Redesigning a minibinder against an ArsR family regulator

The starting design is a helical minibinder of 75 residues, modelled against an ArsR family transcriptional regulator from Pseudomonadota. Every structure and binding outcome here comes from computer prediction, with no laboratory measurement behind it.

Target sequence: MTEPDVFRALADPTRRAVFERLSTAEMTVSDLTRGFAVSQPAISQHLAVLKGAGMVAERREGRQAWYRAAPGALEGLEAWVARYRTFWPERIEALKDVLRNMEDGEMDE

Starting design: SEEEEALVAAADPSTYGTARAFYLRLLFALISAGDNPSIIRETGEEIQQKLNSMPPKKRKMVKKIIKFRLKRLLQ

A model of the two together, with the target as the first chain:
């Protein structure tokens, strides 16, 4: 999985949402199509791009193809982010605020 | 790492999957923010609202997994 492939694969908001859903559960194209206001051919194209970038894995069972987030896909995205963090000081500070707020929330529980 | 393996072993698959999805939303917000870092904070607030709607045991574990990943990412 190369950095240009990851960046290109995640440029589309619908494709990001497809990947997010596949991070929670293994799904068929039909399962994914029901969750979006796009055609099944469009979902299949998103999956092909994600698969080509190494972000999703396909498993065939009979006539159905099942998709899931590929092992290591999240770690690859993290590595990509780590390489660019010095170029994004304000974004990184915002993310640190999110972490800080989660730690503070523990005291209320 | 040993910490990550312990978290995976302690969490059921649904809890771990939810934590991964929420963490991905933060990474996507980070990558797509451009000149608007407030979208990252807004995403964090949305995740907190969803966490607050969970049973306390699941909420605590989901938060623990997200915090572990964020701390490692941010070093």
């Amino acid at each position: 999985m190369t950095e240009p492939d990851v960046f290109r694969a995640l440029a589309d908001p619908t494709r990001r949402a497809v990947f997010e859903r596949l991070s929670t559960a293994e799904m068929t194209v039909s399962d994914l199509t029901r969750g979006f206001a796009v055609s099944q051919p469009a979902i299949s194209q998103h999956l092909a791009v994600l698969k080509g970038a190494g972000m999703v894995a396909e498993r065939r069972e009979g006539r159905q193809a099942w998709y899931r987030a590929a092992p290591g896909a999240l770690e690859g995205l993290e590595a990509w982010v780590a390489r660019y963090r010095t170029f994004w000081p304000e974004r990184i500070e915002a993310l640190k605020d999110v972490l800080r707020n989660m730690e503070d929330g523990e005291m209320d529980e | 790492s040993e910490e990550e393996e312990a978290l995976v072993a302690a969490a059921d698959p649904s809890t771990y999957g939810t934590a991964r999805a929420f963490y991905l939303r933060l990474l996507f917000a980070l990558i797509s923010a451009g000149d608007n870092p407030s979208i990252i904070r807004e995403t964090g607030e949305e995740i907190q609202q969803k966490l607050n709607s969970m049973p306390p045991k699941k909420r605590k574990m989901v938060k623990k997994i997200i915090k572990f990943r964020l701390k490692r990412l941010l070093q």

The binder's second helix lies across the target's helices, from Leu10 and Phe19 over to Arg91 and Leu95. Its third helix meets the target near Ala94, and its fourth follows the target's C-terminal stretch. Each candidate makes substitutions in the baseline, the best binder so far, and is compared with it.

1. Predicted affinity for the N52A variant stays about the same. Neither asparagine nor alanine at this spot in the third helix makes a lasting contact with the target, so there is little to gain or lose.

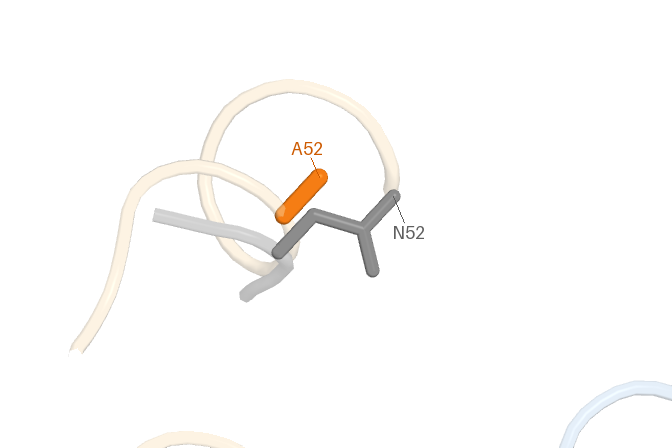
N52A, with no target residue near enough to draw; close-ups show old side chains in gray, new ones in orange and target residues in blue. Only one of the repeated predictions is pictured each time, with dashes for its possible hydrogen bonds; the description keeps to bonds found in a majority of the models.

2. The binder bearing A21Y, R69Q and K71I is predicted to engage the target less tightly than the baseline does. Tyr21 adds packing against the target's Glu20 and Thr24. In the fourth helix, however, Gln69 gives up salt bridges to the target's Glu75 and Glu78, and Ile71 gives up one to Glu103. Removing two positive charges that face acidic residues probably outweighs the new packing.

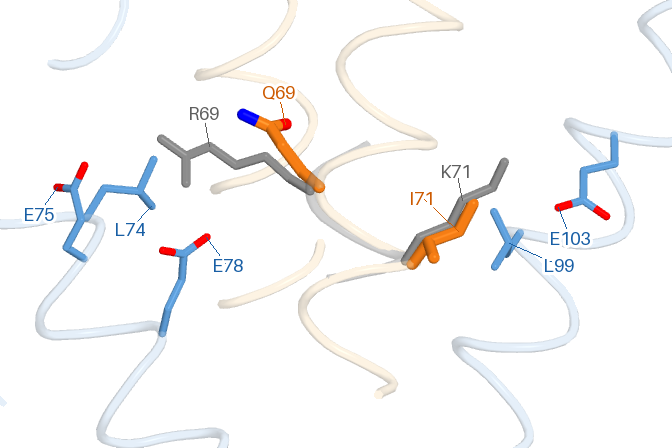
K71I and R69Q with target residues Leu74, Glu75, Glu78, Leu99 and Glu103.

3. For F28E, A33E and R59T, the prediction is a large loss of affinity. Phe28, in the second helix, packs against the target's Leu10, Arg16 and Phe19. Glutamate keeps only Arg16 and brings a negative charge close to the target's Glu20, a likely penalty. Glu33 also loses touch with the target's Arg91 and Thr59 with its Glu109, so the blame may be shared.

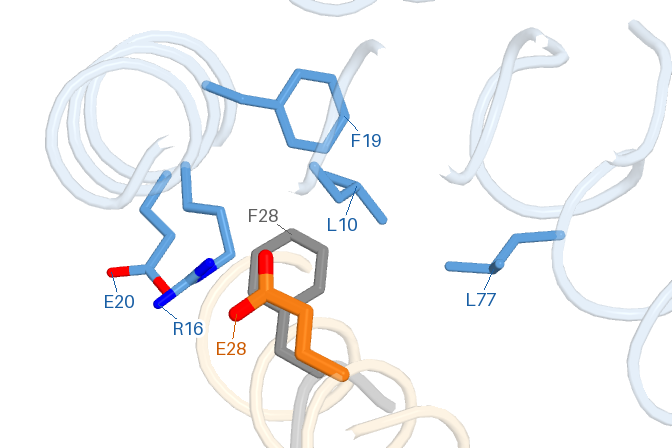
F28E with target residues Leu10, Arg16, Phe19, Glu20 and Leu77.

4. Predicted affinity for the F28M, L30Q and I40Y variant drops sharply. Met28 leaves the target's Leu10 and Arg16. Gln30 gains hydrogen bonds but loses leucine's packing against the target's Trp88 and Ile92, and Tyr40 in the third helix no longer reaches its Leu95. The new polar contacts seem a poor trade for the lost hydrophobic ones.

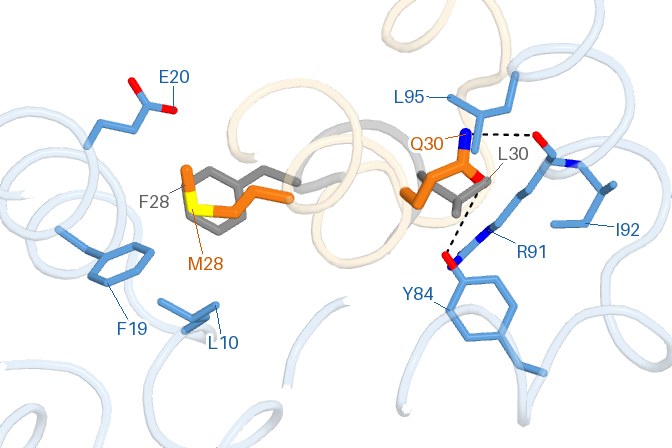
L30Q and F28M with target residues including Leu10, Phe19, Tyr84, Arg91 and Ile92.

5. The binder bearing G34W is expected to hold the target about as tightly as the baseline does. Gly34, in the loop after the second helix, makes a backbone hydrogen bond to the target's Arg91. Tryptophan loses that bond and only grazes the arginine, so its large ring buys almost no new interface.

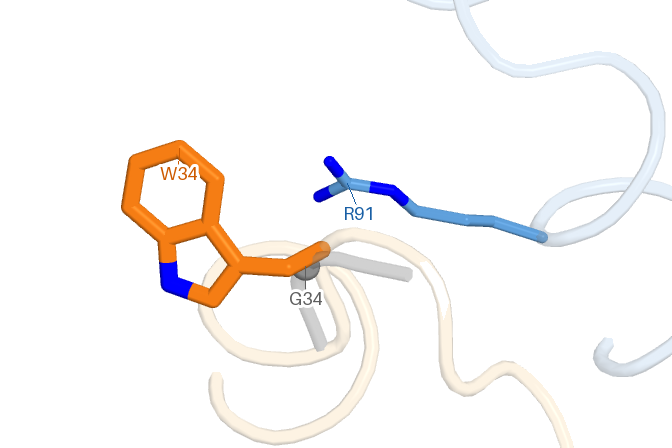
G34W beside the target's Arg91.

6. For L24F, the prediction is a gain of affinity. Leu24, in the second helix, touches the target's Phe19 and Leu74. Phenylalanine keeps both and also reaches Leu10, Glu20 and Leu77, suggesting that the broad ring fills a largely hydrophobic space that leucine only partly occupies. The gain comes even though binder Arg69 loses its salt bridge to the target's Glu75. L24F enters the baseline.

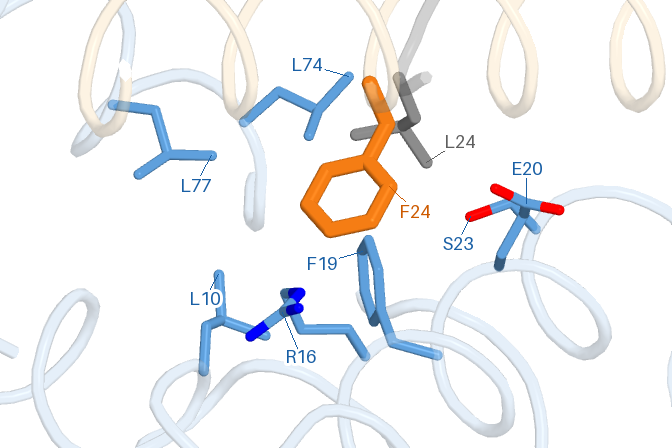
L24F with target residues including Leu10, Phe19, Glu20, Leu74 and Leu77.

7. Predicted affinity for the K71R variant is essentially unchanged. Like lysine, arginine lays its long chain against the target's Leu99 and pairs its charge with Glu103. The baseline keeps lysine.

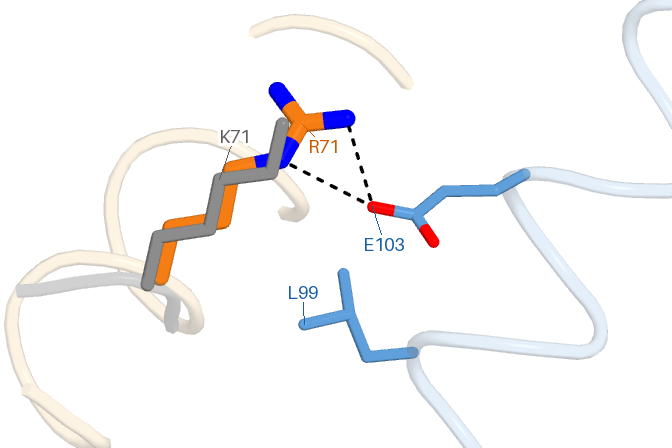
K71R with the target's Leu99 and Glu103.

8. The binder bearing F24I, I47L and L74E is predicted to bind less tightly than the baseline. Ile24 falls short of the target's Leu10 and Leu77. Glu74, near the binder's C-terminus, loses leucine's packing against the target's Ile92 and Leu95. Position 47 has little contact either way, so those two hydrophobic losses are the likelier causes.

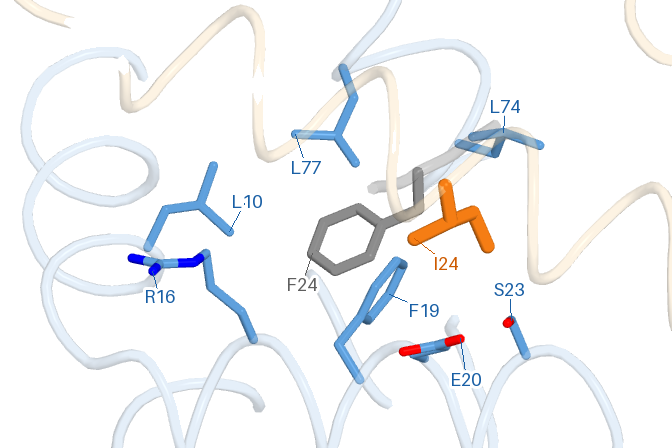
F24I with target residues including Leu10, Phe19, Leu74 and Leu77.

9. For E2A, the prediction is no real change in affinity. This position at the start of the first helix has no persistent target contact with either side chain.

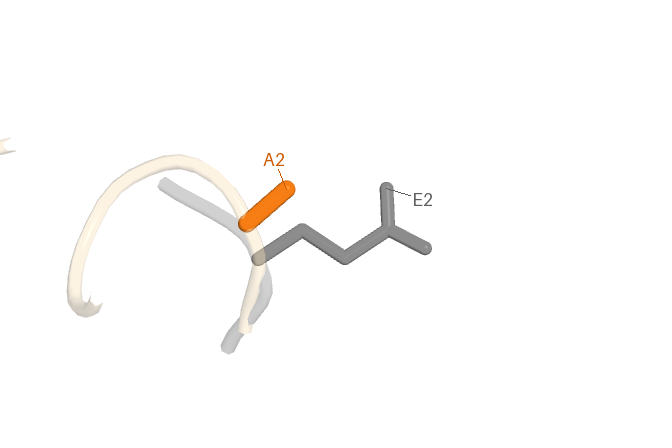
E2A, with no target residue close enough to be drawn.

10. Predicted affinity for the F24E variant goes down. Glutamate stays against the target's Phe19 and adds a hydrogen bond to Ser23, but abandons Leu10, Glu20, Leu74 and Leu77. As a lone substitution, it shows the predictions preferring the ring here, probably because a charged group is a poor partner for leucines.

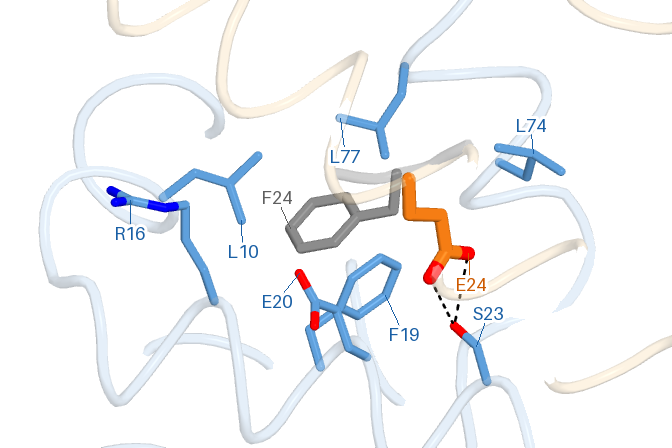
F24E with target residues including Leu10, Phe19, Ser23, Leu74 and Leu77.

11. The binder bearing L30K, R41K and L70R is modelled as engaging the target far less tightly than the baseline does. Lys30 keeps much of leucine's packing but carries a positive charge in among the target's Val81, Trp88 and Leu95. Arg70, in the fourth helix, loses that same Leu95, and Lys41 loses the salt bridge to the target's Asp97. Charging two hydrophobic positions is plausibly costly, though no substitution is isolated.

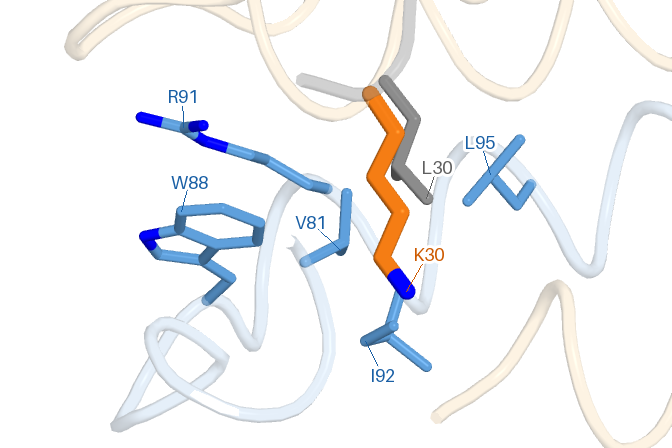
L30K with target residues Val81, Trp88, Arg91, Ile92 and Leu95.

12. For G17A, F28D and K63R, the prediction is a loss of affinity. Ala17 picks up the target's Thr24, while Arg63 keeps its salt bridge to Glu109 and adds packing on Glu106, though it drops a hydrogen bond to the Met102 backbone. Asp28 forms a salt bridge with the target's Arg16 but leaves Leu10. That ion pair apparently cannot stand in for an aromatic ring.

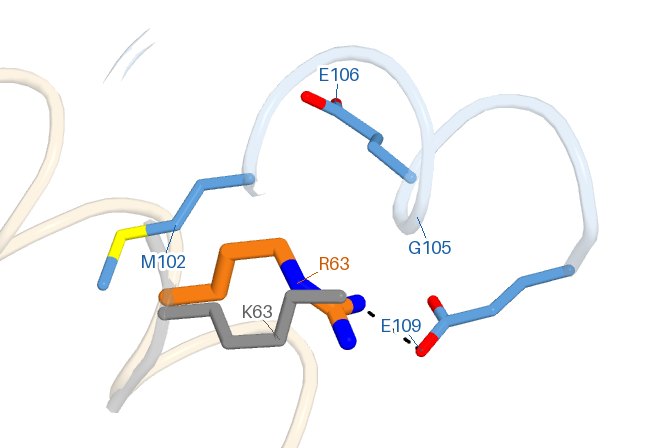
K63R with target residues Met102, Gly105, Glu106 and Glu109.

13. Predicted affinity for the F28W, I31V and K60N variant goes up. Trp28 keeps the target's Leu10 and Arg16 and extends to Phe7 and Leu77. One helical turn along, the smaller Val31 retains the target's Phe7 and Trp80 but lets go of Leu77 and Val81, while Asn60 hardly reaches its Glu109. The larger ring is a plausible source of the gain, but the three arrive together, and all enter the baseline.

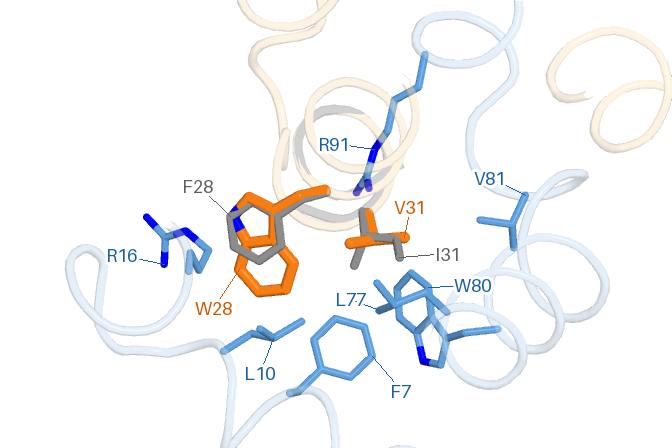
I31V and F28W with target residues including Phe7, Leu10, Arg16, Leu77 and Trp80.

14. The binder bearing V31I, K67A and K71R is predicted to bind about as tightly as the baseline. Ile31 regains the target's Leu77 and Val81 as Trp28 loses Leu77, so the two neighbors may compete for space. Arg71 preserves lysine's contacts. Ala67 sheds most of its packing and a salt bridge to the target's Glu106, with no evident net cost.

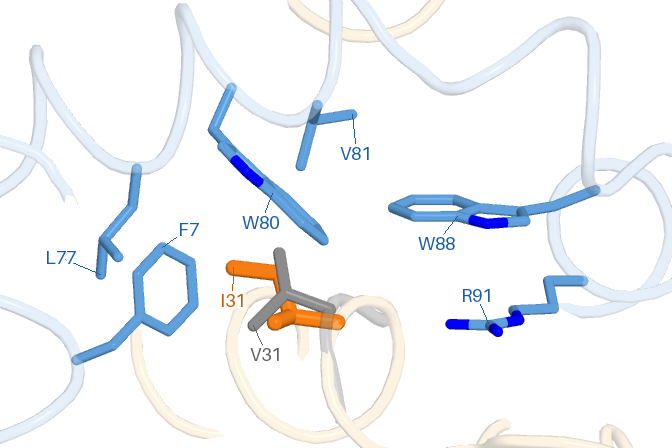
V31I with target residues including Phe7, Leu77, Trp80 and Val81.

15. For S14R, V31I and E42D, the prediction is little change in affinity. Arg14 only brushes the target's Thr24 and Ala25, and position 42 stays out of contact. Ile31 again takes over the target's Leu77 from Trp28, suggesting that valine and isoleucine serve about equally well.

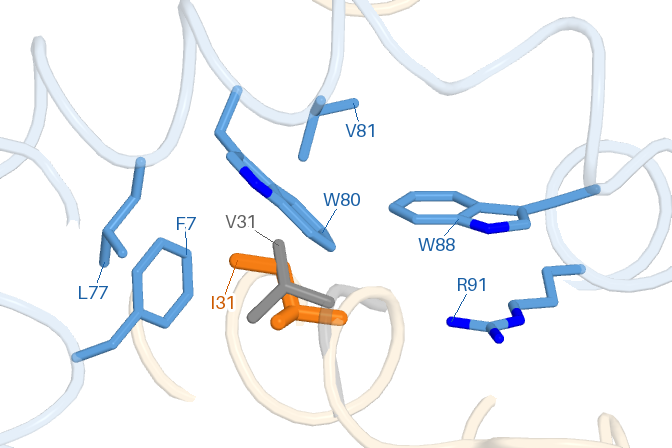
V31I with target residues including Leu77, Val81, Trp88 and Arg91.

16. Predicted affinity for the V31E, L73F and L74I variant falls. Glu31 loses the target's Trp80 and sets a charge beside Phe7, while Trp28 loses Phe7 and Leu77. In the fourth helix, Phe73 adds the target's Ala82 and Leu95, and Ile74 trades Ile92 for Leu99 and drops a backbone hydrogen bond to Arg85. Disturbing the aromatic patch is one reasonable explanation.

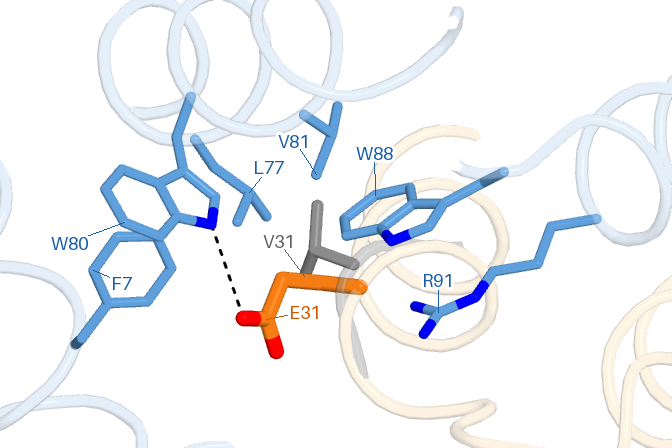
V31E with target residues including Phe7, Leu77, Trp80 and Val81.

17. The binder bearing R25H, W28E and G34Y is expected to bind much less tightly than the baseline. His25 loses the salt bridge to the target's Glu20. Glu28 pairs with the target's Arg16, but surrenders Phe7, Leu10 and Leu77 and sits near the like-charged Glu20. Tyr34 keeps the backbone bond to the target's Arg91, so the second helix is the likelier source of trouble.

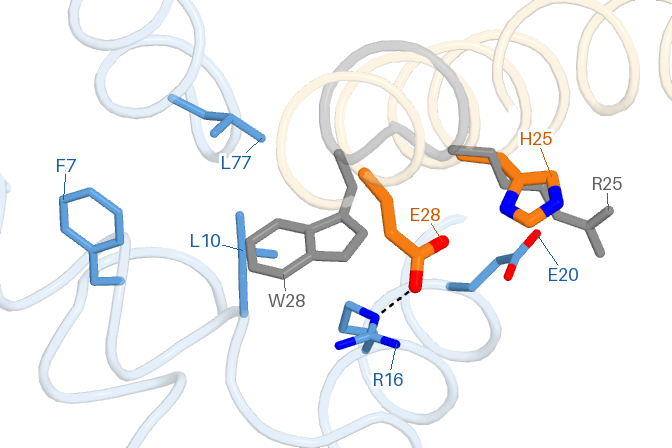
W28E and R25H with target residues Phe7, Leu10, Arg16, Glu20 and Leu77.

18. For R20K, L30M and G34A, the prediction is much the same affinity. Met30 preserves leucine's contacts with the target's Val81, Arg91 and Leu95 and adds Ile92. Unlike glutamine or lysine, it keeps the position hydrophobic, which may be why it is tolerated. Lys20 shifts from the target's Ser23 to its Leu74, and Ala34 retains the backbone bond to Arg91.

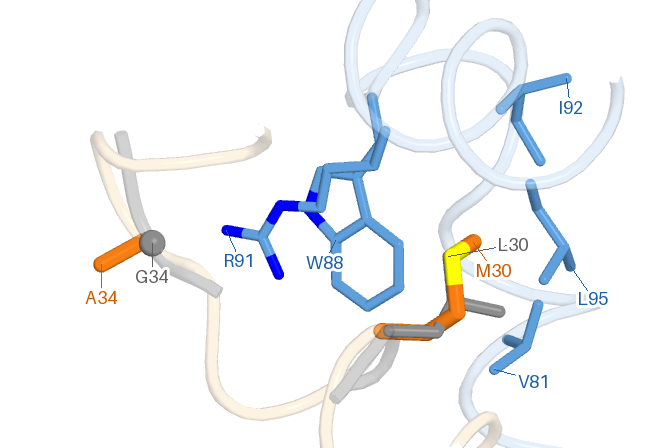
L30M and G34A with target residues Val81, Trp88, Arg91, Ile92 and Leu95.

19. Predicted affinity for the L70I, K71R and L74I variant holds roughly steady. Ile70 still packs against the target's Leu95 and Leu99, and Arg71 leaves Leu99 but still pairs with Glu103. Ile74 keeps the target's Ile92 and Lys96 while losing Leu95 and the bond to Arg85. Preserving hydrophobicity and charge seems sufficient here.

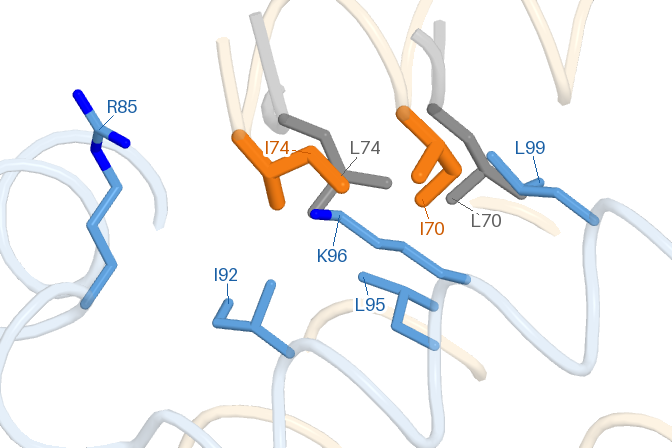
L74I and L70I with target residues Arg85, Ile92, Leu95, Lys96 and Leu99.

The best design overall is candidate 13, which carries L24F, F28W, I31V and K60N. It is predicted to bind better than the starting design, and its interface is modelled with confidence.

Final design: SEEEEALVAAADPSTYGTARAFYFRLLWALVSAGDNPSIIRETGEEIQQKLNSMPPKKRNMVKKIIKFRLKRLLQ

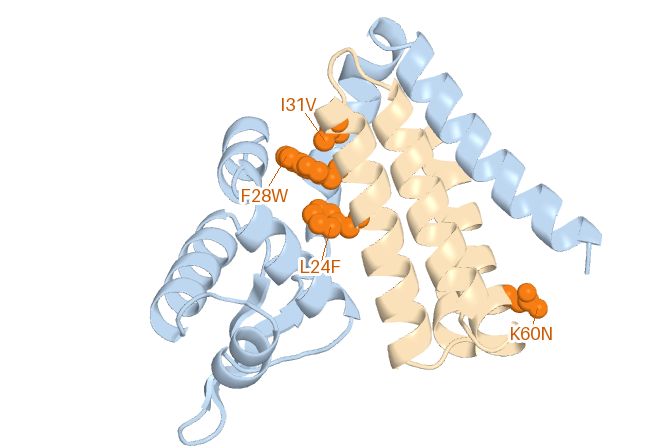
The final complex, with the target in pale blue, the binder in pale orange and side chains that differ from the start as orange spheres.

Against this target, the predictions favor large aromatic side chains on the binder's second helix. Phe24 spans the target's Leu10, Phe19, Leu74 and Leu77, and has the clearest support because it is tested alone. Trp28 covers the target's Phe7, Leu10 and Arg16, though its evidence comes from combined substitutions.

Nearby, they favor hydrophobic side chains of moderate size: leucine or methionine at binder position 30, facing the target's Val81 and Leu95, and valine or isoleucine at 31, facing its Phe7 and Trp80. Leucine or isoleucine suits binder positions 70 and 74, along the target's Ile92 to Leu99. Around this core, the best design pairs its Arg25, Arg41, Arg69 and Lys71 with the target's Glu20, Asp97, Glu78 and Glu103, respectively, and arginine serves equally well at 71.

The main thing to avoid is a charged or polar side chain at those hydrophobic positions, even one that offers a new hydrogen bond or salt bridge. Changes away from the interface, such as at binder positions 2 and 52, leave predicted affinity about where it is.